The target is Bardet-Biedl syndrome 4, from Euteleostomi.

Target sequence: YIRKDYETCKAIIKEQLHETQGMCEYAVYVQALIMRLEGKIQHSLELFQSCAILNPQSSDNLKQVARSLFLLGKHKAAIEVYNEAARLNQKDWEISHNLGVCYIYTKDFRSVSAASAQ

Starting nanobody, numbered sequentially along the chain: EVQLVESGGGLVQPGGSLRLSCAASGSIFSVFPMAWYRQAPGKGRELVAGIYMGGSTNYADSVKGRFTISRDNAKNTLYLQMNSLRPEDTAVYYCAFVIETYGGRLSAAYWGQGTLVTVSS

Every structure and outcome here is a model's prediction, and none is a laboratory measurement.

## Design 1: Position 107

We mutate the binder's Ser107 to Glu, at a CDR3 position with no lasting hold on the target. Predicted binding is essentially unchanged, so the starting design remains the parent sequence. Glu107 forms a salt bridge with target Lys14 and binder Val31 gains contacts, but binder Phe32, Ile99 and Thr101 lose some, which may cancel the benefit.

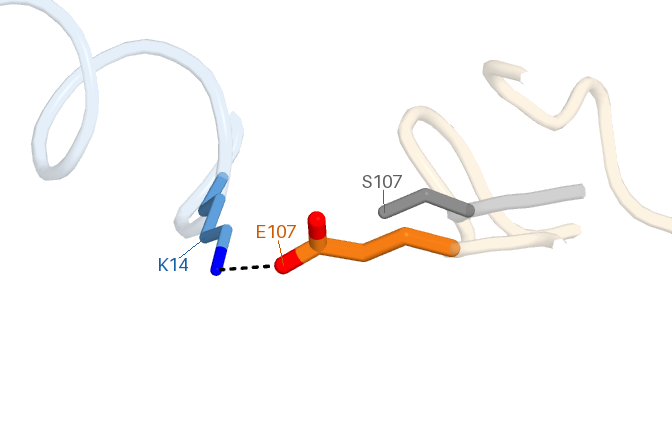
Ser107 to Glu beside target Lys14, with the old side chain gray, the new one orange and target residues blue. In every panel, a dashed line is a polar contact in that particular model; the text follows the consensus of the predictions, so the two can differ.

## Design 2: Positions 108 and 109

In CDR3, Ala108 goes to Gly and Ala109 to Leu. Ala108 has no regular partner, and Ala109 only grazes target Ile53. This design outperforms the parent sequence in silico and replaces it.

Leu109 lies against target Ile13 and Ile53, while Gly108 stays clear. Among other shifts, binder Val31 gains a backbone hydrogen bond to target Gln49. Leucine filling out a hydrophobic patch is a plausible explanation, though glycine's flexibility could also contribute.

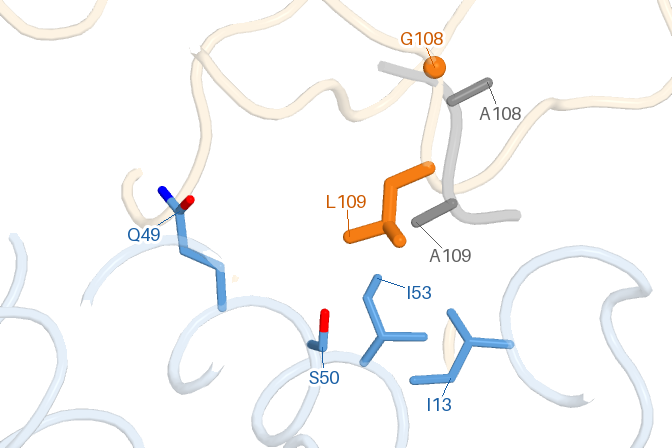
Ala109 to Leu and Ala108 to Gly, with target Ile13, Gln49, Ser50 and Ile53.

## Design 3: Position 31

Next is Val31 to Glu in CDR1. Besides its backbone bond to target Gln49, the valine nestles against target Leu62, Val65 and Val81. The mutation is expected to reduce affinity sharply and is dropped. The model cannot settle on a binding mode, probably because a carboxylate is costly to bury among aliphatic side chains.

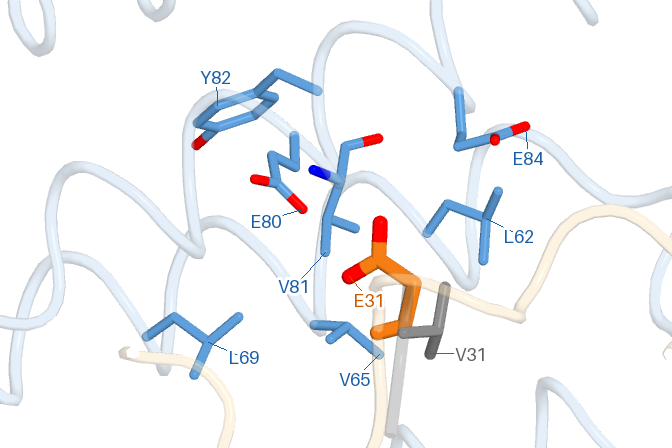
Val31 to Glu, overlaid on the parent's pose, with target Leu62, Val65, Leu69, Glu80, Val81, Tyr82 and Glu84.

## Design 4: Positions 54 and 110

This design combines Gly54 to Val in CDR2 with Tyr110 to Phe in CDR3. Gly54 sits off the interface, while Tyr110 rests on target Gln16 and Ile53. The model sees little difference, and the parent sequence stays. Val54 finds no partner and Phe110 keeps both contacts, suggesting that the ring does most of the work here.

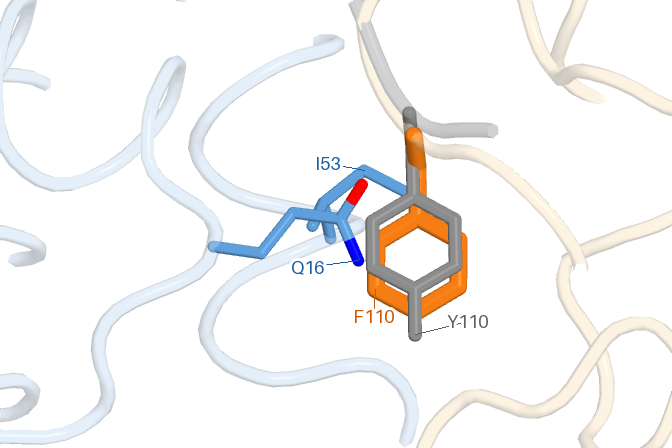
Tyr110 to Phe, with target Gln16 and Ile53.

## Design 5: Position 33

Pro33, a CDR1 residue that just brushes target Gln49, becomes Asn. Predicted binding is weaker, so the proline stays.

Asn33 makes the same marginal contact, but the damage appears elsewhere. Binder Ser27 loses its hydrogen bond to the target's Pro56 backbone, binder Val31 leaves target Leu62, and binder Glu100 loses its salt bridge to target Lys74. Proline's rigidity may hold the loop in a shape that seats its neighbors.

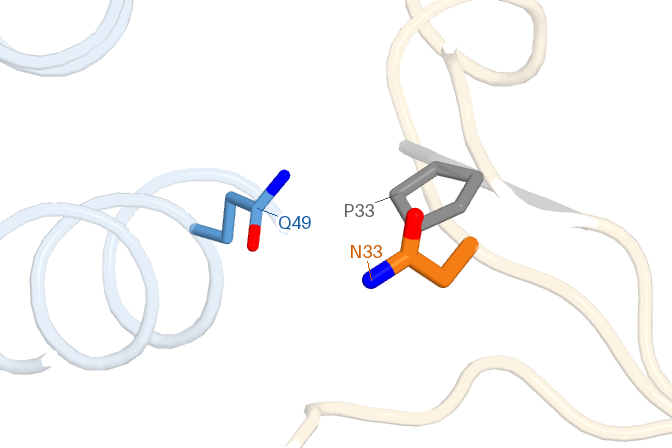
Pro33 to Asn, with target Gln49.

## Design 6: Positions 30 and 32

CDR1 takes Ser30 to Asp and Phe32 to Leu. The serine skims target Glu80 and Val81, and the phenylalanine lies across target Gln49 and Ile53. By the model, this design is much less likely to bind, and it is set aside. No reliable complex emerges. Asp30 could be repelled by Glu80, and leucine may cover the helix less well than a flat ring.

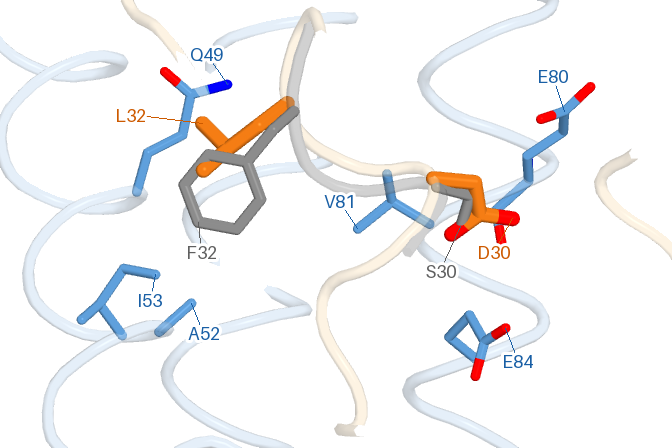
Phe32 to Leu and Ser30 to Asp, overlaid on the parent's pose, with target Gln49, Ala52, Ile53, Glu80, Val81 and Glu84.

## Design 7: Positions 28 and 32

Here Ile28 goes to Met and Phe32 to Asn. Ile28 contacts target Ile53 and Pro56, and Phe32 shares Ile53 while also reaching Gln49. The pair underperforms in silico and is not kept. Its placement is uncertain, but a more flexible chain at 28 and a small polar one at 32 could each loosen the hydrophobic cover over Ile53.

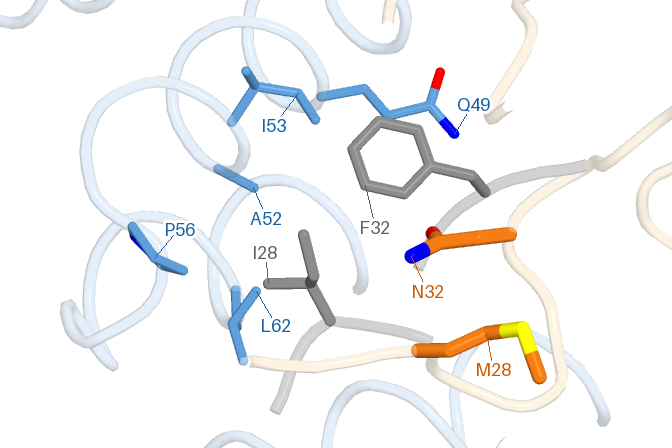
Ile28 to Met and Phe32 to Asn, overlaid on the parent's pose, with target Gln49, Ala52, Ile53, Pro56 and Leu62.

## Design 8: Positions 31 and 102

The mutations are Val31 to Pro and Tyr102 to Pro. Val31 occupies the target's Leu62, Val65 and Val81 pocket, whereas Tyr102, in CDR3, only glances off target Gln42 and Glu46. The design is predicted to bind far more weakly and is discarded, with no trustworthy pose to inspect. Proline restricts the backbone and removes its amide hydrogen, so either loop might be distorted.

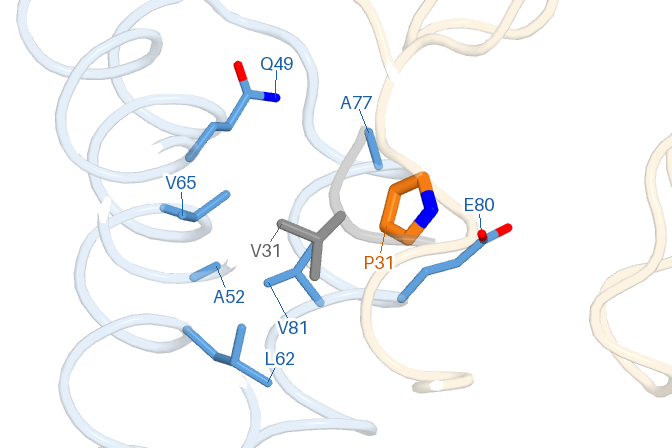
Val31 to Pro, overlaid on the parent's pose, with target Gln49, Ala52, Leu62, Val65, Ala77, Glu80 and Val81.

## Design 9: Positions 31 and 109

Val31 to Thr is paired with Leu109 to Arg. Both original residues meet hydrophobic surfaces on the target: Val31 its pocket, and Leu109 Ile13 and Ile53. Modelled binding is weaker, and the parent sequence stands. The model gives no dependable arrangement. Bringing a hydroxyl to one nonpolar patch and a charge to the other probably carries a desolvation cost, though we cannot apportion it.

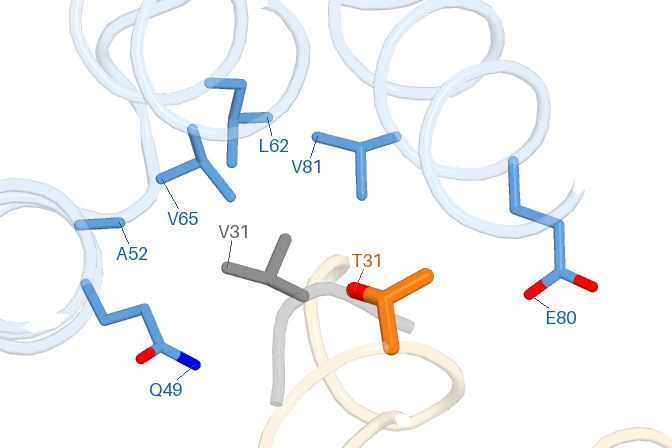
Val31 to Thr, with target Gln49, Ala52, Leu62, Val65, Glu80 and Val81.

## Design 10: Positions 53 and 107

Now the binder's Met53 goes to Leu and Ser107 to Glu. The CDR2 methionine contacts target Leu69 and Ala77, and the serine is still unengaged. Together they are expected to enhance affinity, and this becomes the parent sequence.

Leu53 keeps the methionine's partners with a less flexible side chain, and Glu107 forms a salt bridge, this time with target Lys10. Glu107 alone made no difference in the starting design, so the gain could come from leucine, from the altered CDR3 around the glutamate, or from both.

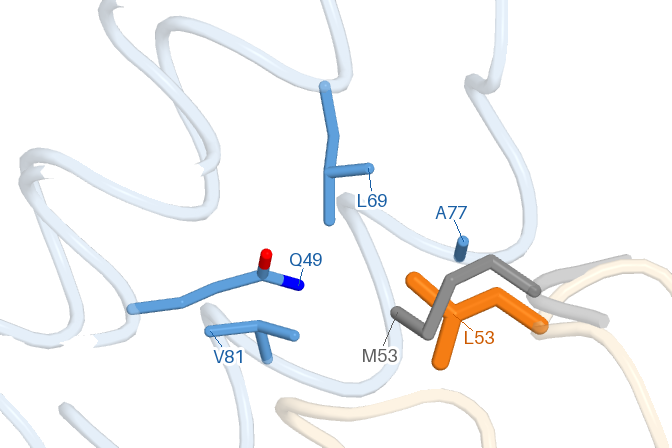
Binder Met53 to Leu, with target Gln49, Leu69, Ala77 and Val81.

## Design 11: Positions 31 and 97

We combine Val31 to Thr with Phe97 to Ala. Val31 still sits against target Leu62, Val65 and Val81, and Phe97, at the base of CDR3, touches target Ile53. The result underperforms badly in silico and is abandoned. With no convincing pose, we can only infer that removing the ring leaves a gap over Ile53, perhaps compounded by threonine's polarity.

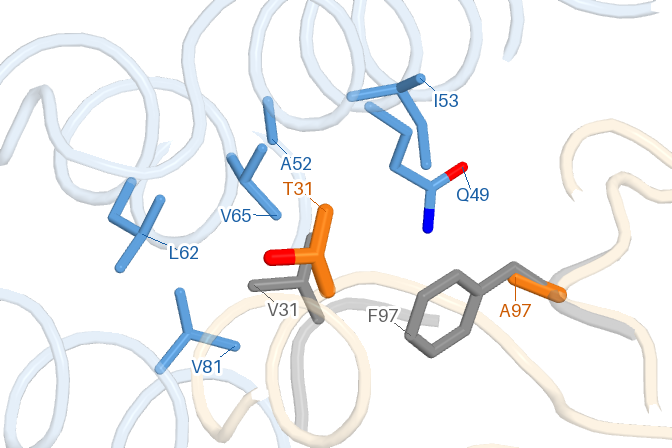
Val31 to Thr and Phe97 to Ala, overlaid on the parent's pose, with target Gln49, Ala52, Ile53, Leu62, Val65 and Val81.

## Design 12: Position 102

Binder Tyr102, which has no persistent target contact in the current parent sequence, changes to Gly. Predicted binding stays about level, and the mutation is not carried forward. Gly102 comes only faintly into contact with target Glu46. Since a whole aromatic ring can go at little cost, this side chain seems peripheral.

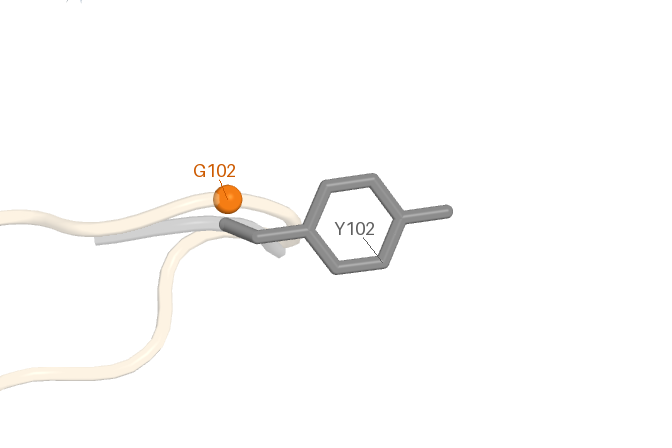
Tyr102 to Gly, with no target residue near enough to draw.

## Design 13: Positions 32 and 99

This design makes Phe32 to Val and Ile99 to Ser. Phe32 covers target Gln49 and Ile53, and Ile99, in CDR3, leans on target Glu46. Predicted binding is much weaker, so both original residues stay. The model fails to place the binder with confidence. Both mutations shrink side chains facing the same target helix, presumably leaving it poorly covered.

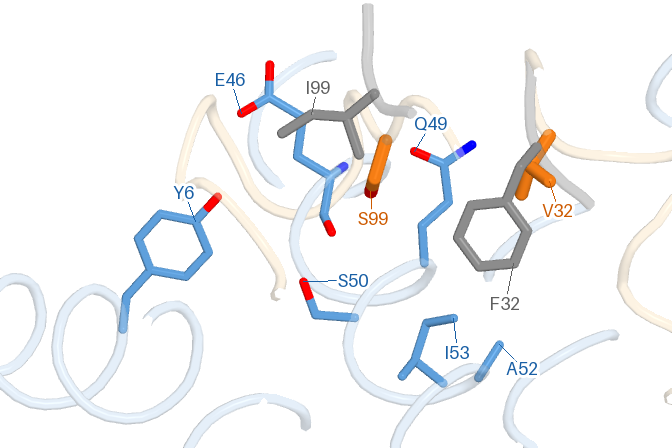
Phe32 to Val and Ile99 to Ser, overlaid on the parent's pose, with target Tyr6, Glu46, Gln49, Ser50, Ala52 and Ile53.

## Design 14: Positions 26 and 32

In CDR1, Gly26 becomes Pro and Phe32 becomes Glu. The glycine has no consistent partner, while the ring sits on target Gln49 and Ile53. The model rates binding as far less likely, and we keep the parent sequence. No clear docking mode survives. A charge beside Ile53 is a likely penalty, but proline may also forbid a backbone conformation that glycine allows.

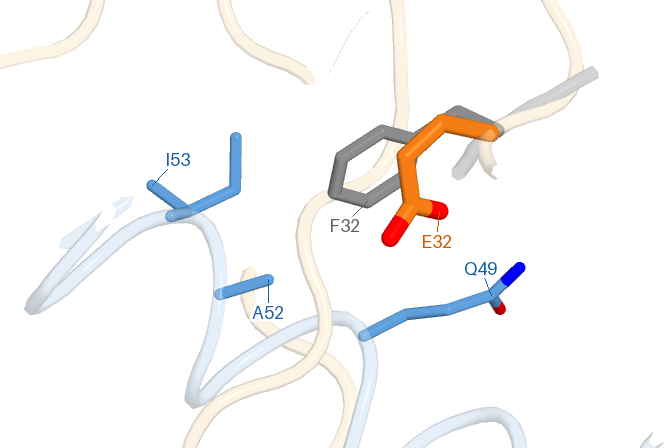
Phe32 to Glu, overlaid on the parent's pose, with target Gln49, Ala52 and Ile53.

## Design 15: Position 110

The single mutation is Tyr110 to Pro. In this parent sequence, the tyrosine lies against target Gln16 and Ile53 and also hydrogen-bonds to Gln16. A large loss of affinity is expected, so it stays tyrosine. The complex is no longer well defined. Proline removes the ring that phenylalanine preserved earlier, and it may also bend the end of CDR3.

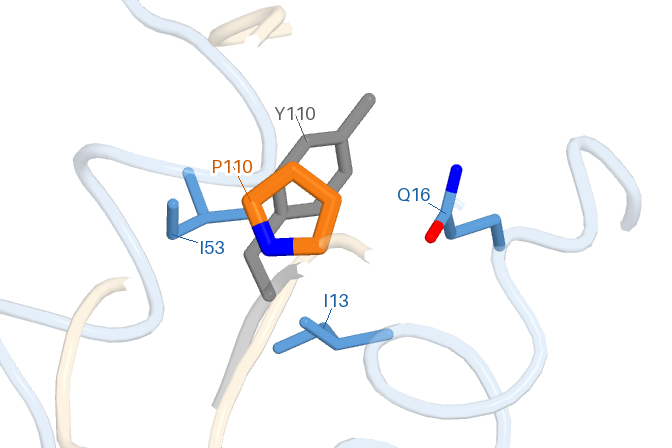
Tyr110 to Pro, overlaid on the parent's pose, with target Ile13, Gln16 and Ile53.

## Design 16: Positions 109 and 110

Leu109 goes to Arg and Tyr110 to Trp. These neighbors share target Ile53, with the leucine also reaching Ile13 and the tyrosine Gln16. The design is predicted to bind much more weakly and is not adopted.

Arg109 makes no sustained contact, Trp110 keeps Ile53 but loses Gln16, and binder Val31 loses its backbone bond to target Gln49. Arginine probably suits the hydrophobic patch poorly, and the larger indole may not fit the tyrosine's place.

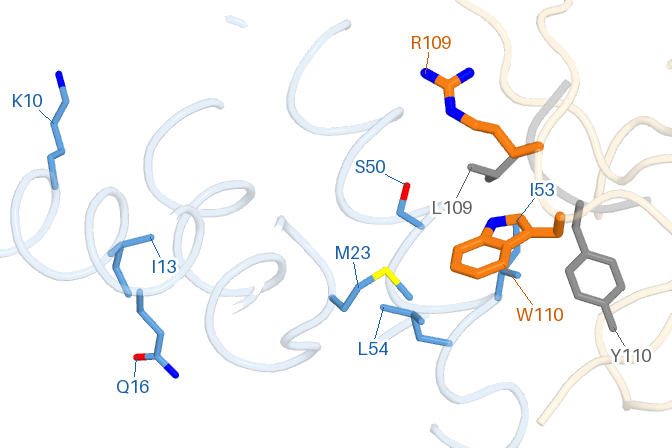
Tyr110 to Trp and Leu109 to Arg, with target Lys10, Ile13, Gln16, Met23, Ser50, Ile53 and Leu54.

## Design 17: Position 31

Binder Val31 changes to Ala. The valine contacts target Leu62, Val65 and Val81, and its backbone bonds to Gln49. Predicted binding is stronger, making this the new parent sequence.

Ala31 keeps the hydrogen bond and Val81 but gives up Leu62 and Val65, so the contacts alone do not explain the gain. Perhaps the pocket is tight, and a small nonpolar residue lets CDR1 settle more comfortably.

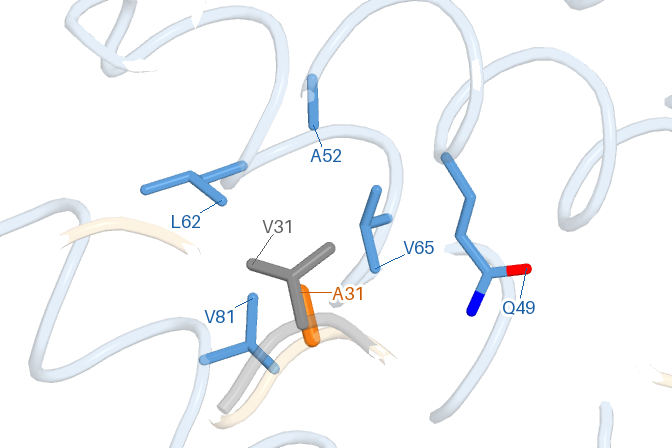
Val31 to Ala, with target Gln49, Ala52, Leu62, Val65 and Val81.

## Design 18: Positions 31 and 110

Ala31 to Tyr comes with Tyr110 to Gly. The alanine touches target Val81 and bonds to Gln49 through its backbone, while the tyrosine engages target Gln16 and Ile53. This design heavily underperforms in silico and is dropped. The model finds no credible fit. A ring at 31 may overfill the pocket, and glycine at 110 strips away an aromatic contact; either could be responsible.

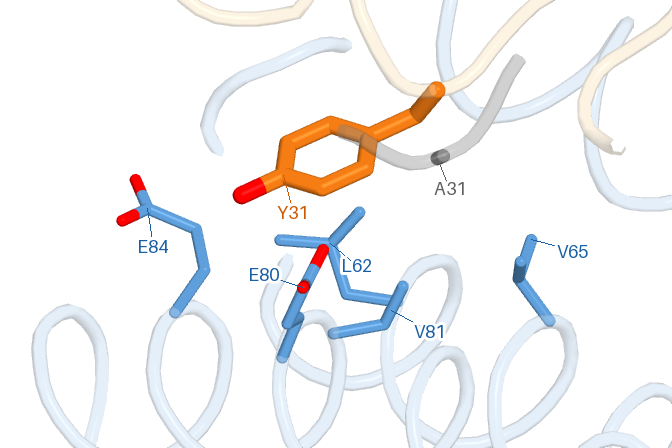
Ala31 to Tyr, with target Leu62, Val65, Glu80, Val81 and Glu84.

## What the target wants

The best overall is design 17, which carries Val31 to Ala, Met53 to Leu, Ser107 to Glu, Ala108 to Gly and Ala109 to Leu. It is predicted to bind far more tightly than the starting nanobody, with moderate confidence in the modelled interface.

Final sequence: EVQLVESGGGLVQPGGSLRLSCAASGSIFSAFPMAWYRQAPGKGRELVAGIYLGGSTNYADSVKGRFTISRDNAKNTLYLQMNSLRPEDTAVYYCAFVIETYGGRLEGLYWGQGTLVTVSS

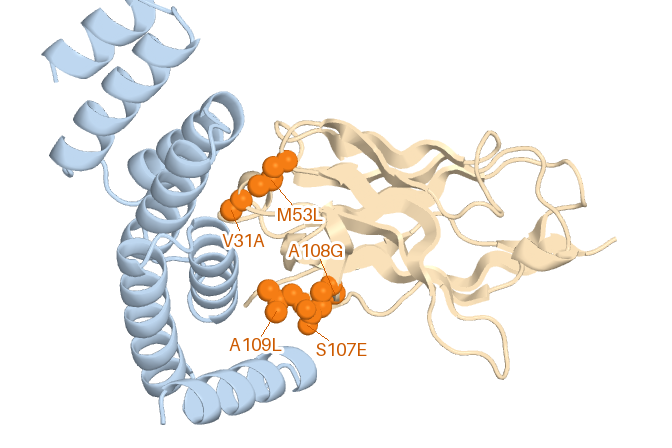
The whole final complex, with the target pale blue, the binder pale orange and the side chains that differ from the start as orange spheres.

The predictions favor a hydrophobic ring of side chains around target Ile53, supplied by binder Val2, Ile28, Phe32, Phe97, Leu109 and Tyr110. Leucine at 109 also reaches target Ile13, and position 110 accepts tyrosine or, in the one pairing tested, phenylalanine. Every design replacing Phe32 fares worse, although each includes another mutation. Binder position 31 does best small and nonpolar, with its backbone bonded to target Gln49. Leucine suits binder position 53, facing target Leu69, and proline at 33 appears to support CDR1.

Polar contacts surround this core. Binder Glu100 and Glu107 pair with target Lys74 and Lys10, while binder Ser27, Asn73 and Tyr110 hydrogen-bond to the target's Pro56 backbone, Glu80 and Gln16, respectively. An added salt bridge alone need not improve predicted binding, and binder positions 54 and 102 appear to offer some freedom. The predictions argue against charge at 31 and proline at 110 and, less directly, against bulk at 31, arginine at 109 and stripping the aromatic rings that surround target Ile53.